# Shaping a nanobody against a DUF3791 protein

The target is a DUF3791 domain-containing protein from Bacteroidales, and the sequence shown may be just one domain of it. The site is a mostly helical surface with adjoining loops, and the binder is a 124-residue nanobody.

Target sequence: MLPYLVELTREERILGFVATSIETLSRRLNRPYIEVYAAMKESGALQYMVDCYEPLHTQSREYVDDSILEFIHNRNISI

Starting nanobody: QVQLQESGGGLVQAGGSLRLSCAASGRTFGVGRMGWFRQAPGKEREFVAAVILIFGVTYYADSVKGRFTISRDNAKNTVFLQMNSLKPEDTAVYYCAGWEGLGFDFTLDAADYWGKGTQVTVSS

The two are predicted to dock like this:
Amino acid sequence: MLPYLVELTREERILGFVATSIETLSRRLNRPYIEVYAAMKESGALQYMVDCYEPLHTQSREYVDDSILEFIHNRNISI
Amino acid sequence: QVQLQESGGGLVQAGGSLRLSCAASGRTFGVGRMGWFRQAPGKEREFVAAVILIFGVTYYADSVKGRFTISRDNAKNTVFLQMNSLKPEDTAVYYCAGWEGLGFDFTLDAADYWGKGTQVTVSS
């Protein structure tokens, strides 16, 4: 049997990276998932995370979350 | 605590359709995923479909792909299972499940919340 449960597609890995970031930012900011997701979507941070997945996903959680917040704030979205 | 309430089960002829609903109430803040399992008499409870609520990303068991569609209404904390081209093999109690967080683990053991179930019977 192919070990499909051990290998994820790139798209699945990216979605997991985004989901984890929403969860950690939600906890850090004390905001619901939907509010964090909306800010990431409106600012373009979601697309930034997809486009830069390769260099970002290997960085520390703190670095990634800081980068996402900086991205959002540079576009004048309050969160 | 989260309560899940299923509705829409019943008796239908093979080839027919049913639409199941599951409404979540209570402290739903952290429920990021909802879905459906089913259990036929003498069989183990098996995965049917799930959705990651904020993304709208859906997953289906192979046995139902192309026939069943899961959808959600986030404003009402409700998911639906549209079941088309029903077969006698689809006869089961259908259970709504809820998972905290946004991960990909949709196994039975990972589910945090369960409904009471709704019977679906497909006659030939």

All structures and binding effects here are computed estimates, with no experiment behind them. Numbering runs sequentially along each chain and follows no antibody scheme. Residues belong to the binder unless marked as the target's.

At the start, F29 in CDR1 rests on target R31 and P32. In CDR2, I54 meets target I22, I34 and Y37, while F55 covers target L15, V18, A19, I22 and Y37. In CDR3, L102 lies against target A19, I22, E23 and Y33, and F104 against target L15 and G16. Each round modifies the working design, the best so far, and is judged against it.

## The hydrophobic face of the helices

Round 1. Say we make I54F+G101V+L102Y. Gain, loss, or no real change in binding?

Prediction: Loss. All three residues grow, including G101, which only grazes target E23 and Y33. Crowding is plausible, but the variant has no reliable bound model in which to check it.

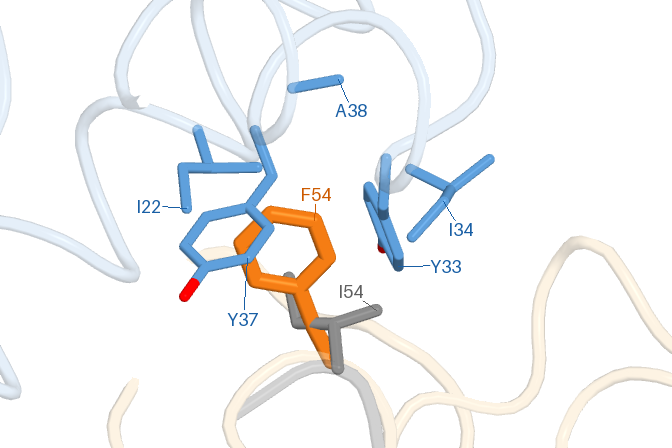
I54F overlaid on the earlier pose, with the old side chain gray, the new one orange, and target I22, Y33, I34 and Y37 blue. Each close-up shows one of several predicted models, with close polar atoms joined by dashes; the discussion ignores those that don't recur across predictions.

Round 2. Claim: I54F+Y59F binds better than the working design. Agree or disagree?

Prediction: Disagree; it binds worse. Y59 has no steady contact to lose, whereas a ring at 54 may fit poorly against target I22, I34 and Y37. The new contacts are uncertain.

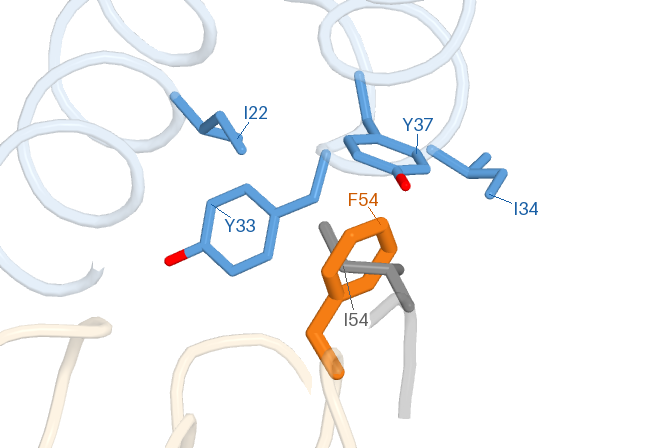
I54F beside target I22, Y33, I34 and Y37.

Round 3. With G30R+F55L, would the complex be more or less stable?

Prediction: Less stable. A long, charged side chain replaces the glycine near target Y33, and position 55 gives up its broad ring. Without a dependable pose, neither swap can be singled out.

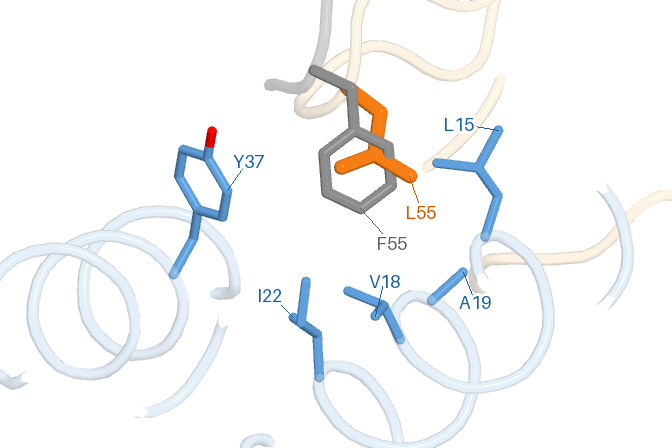
F55L with target L15, V18, A19, I22 and Y37.

Round 4. Choose one label for Y59F+L102N+G103S: beneficial, detrimental, or neutral?

Prediction: Detrimental. Asparagine puts a polar amide where leucine meets target A19, I22 and Y33, and burying it could be costly. The variant's placement is unresolved, including that of S103.

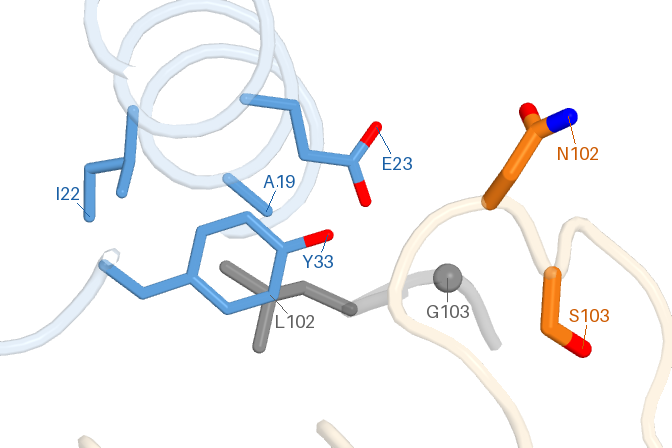
L102N+G103S overlaid on the earlier pose, near target A19, I22, E23 and Y33.

Round 5. How would F55L+G101L+L102F change the interaction?

Prediction: It would weaken it. Bulk leaves CDR2 and builds up in CDR3, where the L102 backbone hydrogen-bonds to target E23. That close approach may be obstructed, though no clear binding geometry emerges.

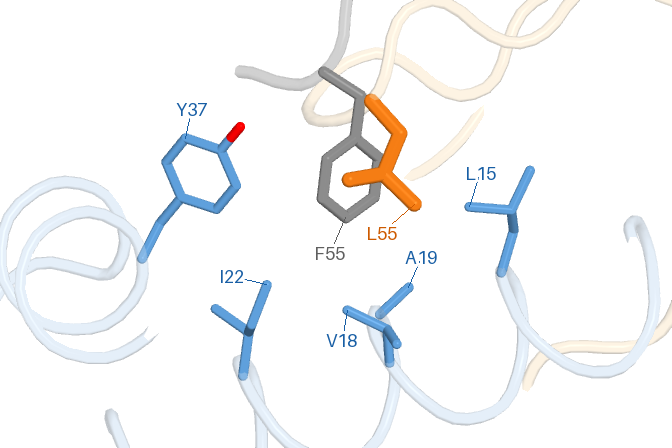
F55L among target L15, V18, A19, I22 and Y37.

Round 6. Suppose we introduce I54L+F55N+F104M. Does binding gain, lose, or hold?

Prediction: It loses. Both rings touching target L15 disappear, one for a polar group, and position 54 changes its branching. Reduced hydrophobic coverage is a reasonable guess, absent a trustworthy pose.

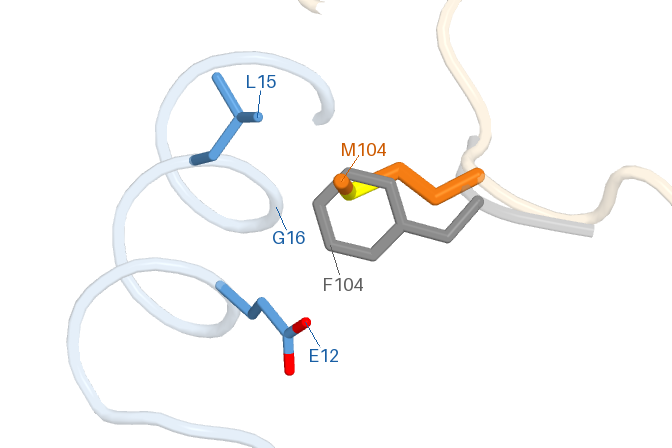
F104M overlaid on the earlier pose, near target E12, L15 and G16.

Round 7. Claim: F55W+Y59P+F104E makes a better binder. Do you agree?

Prediction: Disagree; it binds worse. The model cannot place it reliably. Tryptophan may overfill the space at 55, proline may distort the backbone, and glutamate brings charge to a nonpolar contact with target L15 and G16.

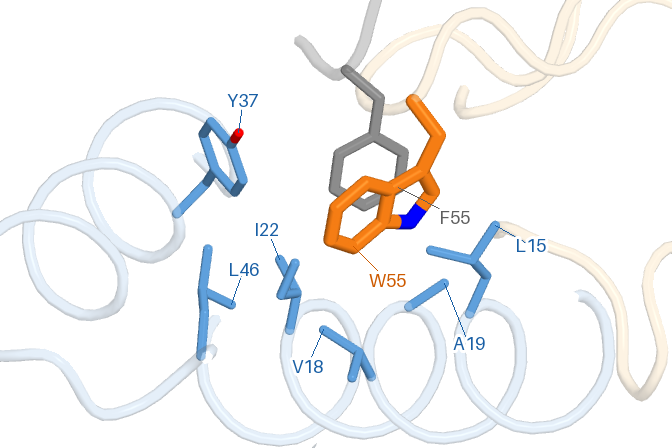
F55W with target L15, V18, A19, I22, Y37 and L46.

Round 8. If I52L+Y59K+L102N went in, would the complex be more or less stable?

Prediction: Less stable. Of the replaced residues, only L102 steadily touches the target, so suspicion again falls on asparagine, although the new pose is uncertain. The starting nanobody remains the working design.

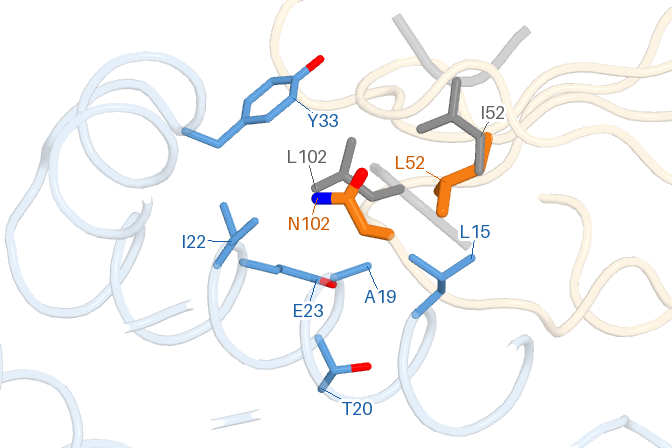
I52L+L102N with target L15, A19, I22, E23 and Y33.

## Around target S26, Y33 and I34

Round 9. Is G30R+T107S beneficial, detrimental, or neutral?

Prediction: Strongly beneficial, and both swaps join the working design. Where G30 only brushes target Y33, R30 hydrogen-bonds to target S26 through its side chain and to target Y33 through its backbone. The G101 backbone also gains a bond to target Y33.

Position 107 has no steady contact before or after, so arginine's reach is the likelier explanation. Still, it is not tested alone, and it accompanies a loss in round 3.

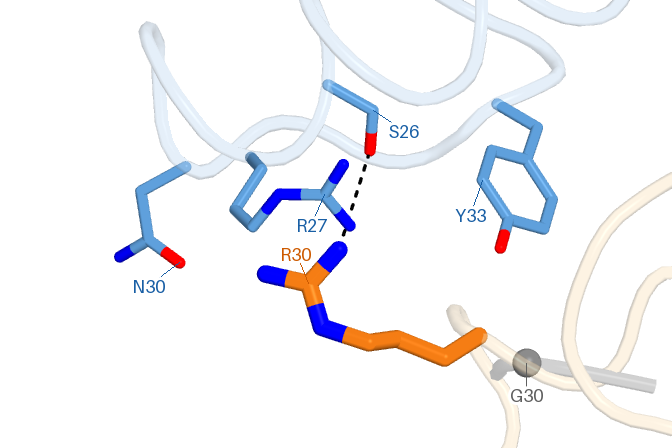
G30R with target S26, R27, N30 and Y33.

Round 10. What would I54V+G103S do to the interaction?

Prediction: It would strengthen it, so both swaps carry forward. The shorter valine keeps target Y33, I34 and Y37 but releases target I22, while S103 skims target E23 just as glycine does. These contacts do not explain the gain.

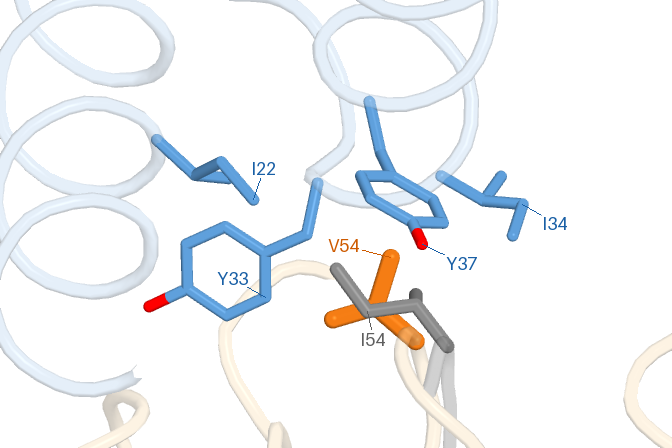
I54V beside target I22, Y33, I34 and Y37.

Round 11. Say we engineer in F29D+G101Y. Gain, loss, or no real change?

Prediction: A large loss. Aspartate removes the ring resting on target N30, R31 and P32. Tyrosine adds bulk where the G101 backbone bonds to target Y33 and may force the surfaces apart, though the variant has no convincing pose.

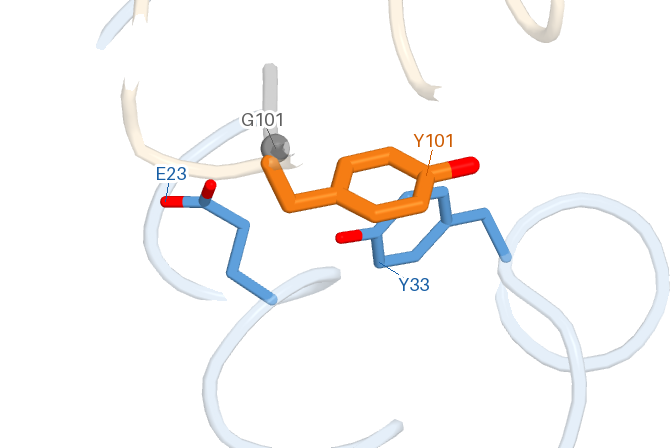
G101Y overlaid on the earlier pose, near target E23 and Y33.

Round 12. Claim: F29D+R30G+S103G improves on the working design. Agree or disagree?

Prediction: Disagree; it binds worse. D29 keeps only target P32, G30 loses the bond to target S26, and position 103 still just grazes target E23. A new contact between F106 and target M1 apparently cannot offset the thinner CDR1 interface.

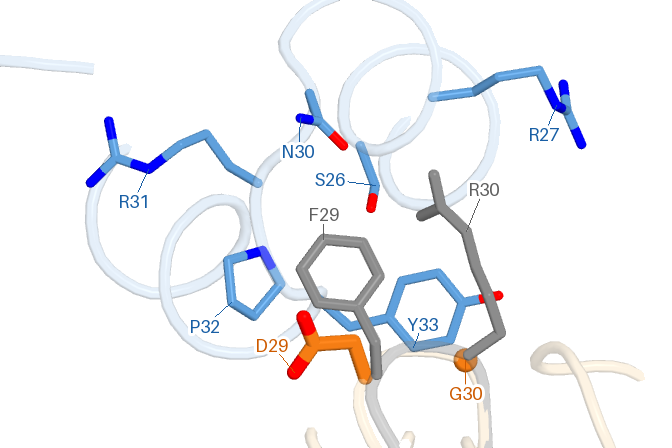
F29D+R30G with target S26, N30, R31, P32 and Y33.

Round 13. Would V54I+D105G leave the complex more or less stable?

Prediction: Much less stable. Isoleucine restores bulk beside target Y33, I34 and Y37. D105 has no steady target contact, but glycine could loosen CDR3. With the pose unresolved, either may contribute.

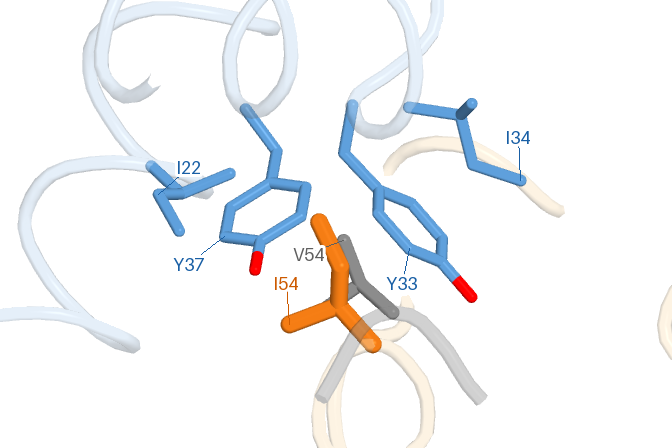
V54I beside target I22, Y33, I34 and Y37.

Round 14. Which label fits V54I+G101Y: beneficial, detrimental, or neutral?

Prediction: Strongly detrimental. Both swaps enlarge residues that contact target Y33, and no reliable arrangement results. Space around that ring may be tight. The round 10 design stays.

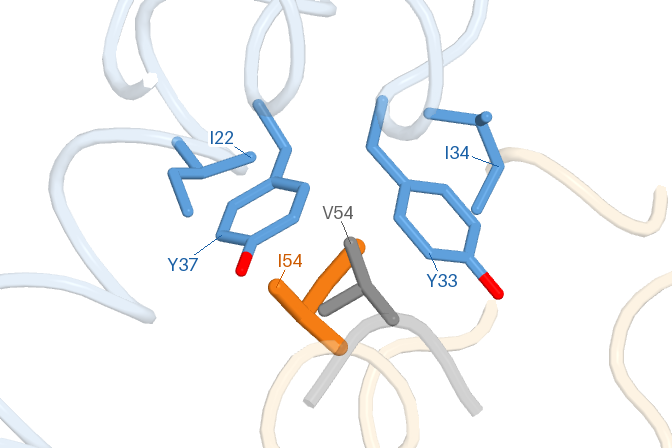
V54I with target I22, Y33, I34 and Y37.

## From target L15 to E23, and the flanking loops

Round 15. How would F55L+V57T+F104L affect the interaction?

Prediction: It would strengthen it, and all three swaps are kept. L55 retains target A19 and Y37 but releases target L15, V18 and I22, and L104 retains only target G16. T57 now sits against target L15, which valine only brushes, and R30 gains a bond to the backbone of target S26.

Smaller side chains may let the loops settle better. F55L also appears in the losses of rounds 3 and 5, so any benefit probably depends on its company.

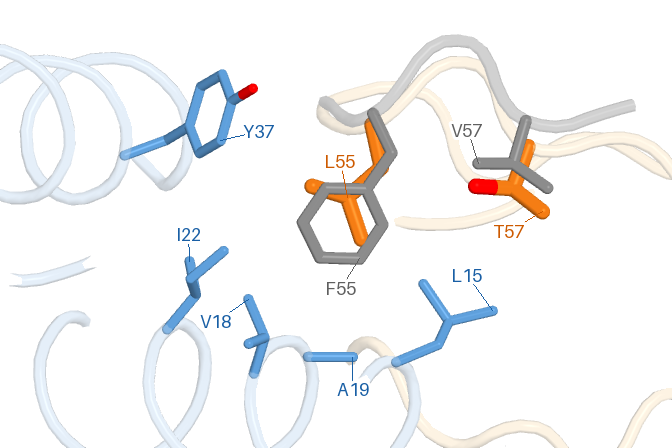
F55L+V57T with target L15, V18, A19, I22 and Y37.

Round 16. Suppose we make F29L+G101L. Gain, loss, or little change?

Prediction: A large loss. The ring on target R31 and P32 goes, and a side chain again appears where glycine approaches target Y33. The new contacts cannot be trusted, but crowding at 101 would fit every replacement tried there.

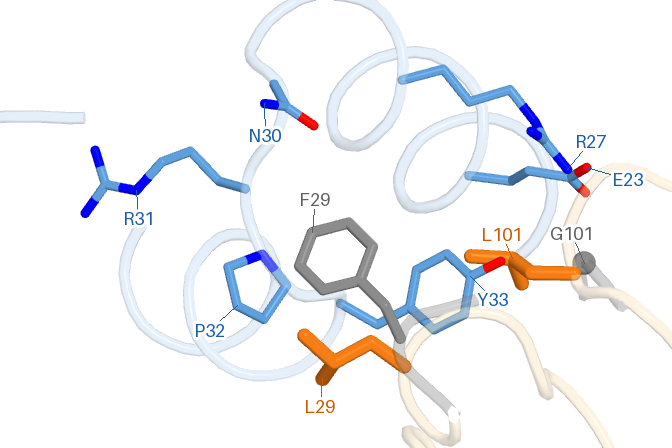
F29L+G101L overlaid on the earlier pose, near target E23, R31, P32 and Y33.

Round 17. Claim: L102I+L104I binds better than the working design. Agree or disagree?

Prediction: Disagree; it binds far worse. I102 keeps leucine's contacts, but I104 leaves target G16. R30 also loses its bond to the target S26 backbone and its own backbone bond to target Y33. Isoleucine branches closer to the main chain, which may shift how the whole binder sits.

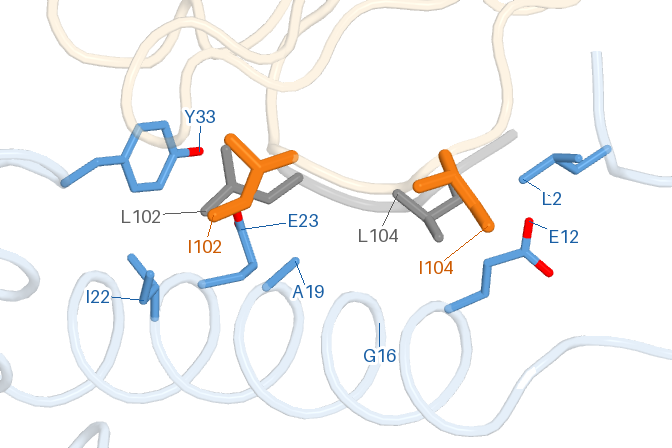
L102I+L104I with target G16, A19, I22, E23 and Y33.

Round 18. If T57V+L104F+S107T went in, would the complex be more or less stable?

Prediction: Much less stable, so the working design stands. F104 regains target L15, but V57 hardly reaches that residue, and position 107 loses a faint touch on target M1. These modest changes do not fully explain so large a loss.

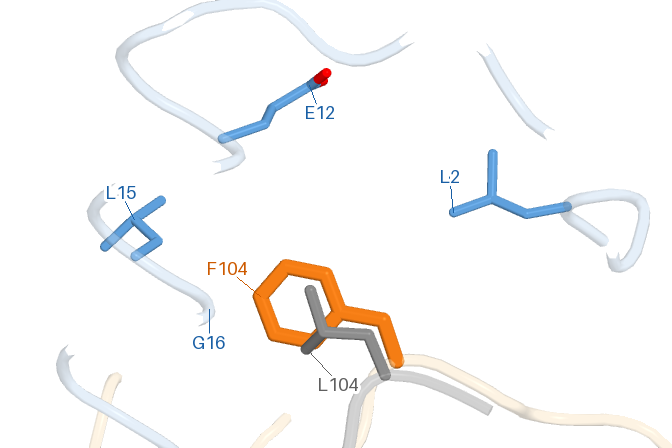
L104F with target L2, E12, L15 and G16.

## The whole interface

The best design comes from round 15 and is predicted to bind far better than the start. It carries G30R+I54V+F55L+V57T+G103S+F104L+T107S.

Final nanobody: QVQLQESGGGLVQAGGSLRLSCAASGRTFRVGRMGWFRQAPGKEREFVAAVILVLGTTYYADSVKGRFTISRDNAKNTVFLQMNSLKPEDTAVYYCAGWEGLSLDFSLDAADYWGKGTQVTVSS

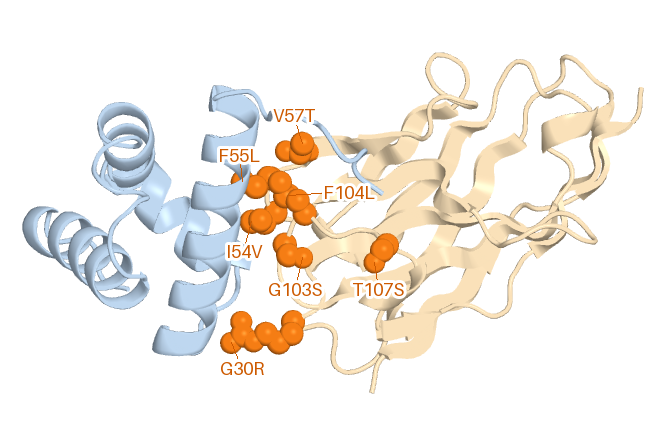
The final complex, with the target pale blue, the binder pale orange, and side chains that differ from the start as orange spheres.

The predictions favor modestly sized, mostly nonpolar side chains across the helices: V54 on target Y33, I34 and Y37, L55 on target A19 and Y37, T57 on target L15, L102 on target A19, I22, E23 and Y33, and L104 on target G16. Aromatic rings serve on the target's loops, with F29 on target R31 and P32, framework F47 on target M1, and Y59 on target L2.

They also favor a cluster of hydrogen bonds. The long R30 side chain reaches target S26 despite lying against the like-charged target R27. The backbones of R30 and G101 bond to target Y33, and that of L102 to target E23.

The predictions disfavor designs that add a side chain at 101, enlarge 54, remove the ring at 29, put polar or charged groups at 55, 102 or 104, or use isoleucine at both 102 and 104. Because every swap is tried alongside others, these preferences are best read as applying to combinations.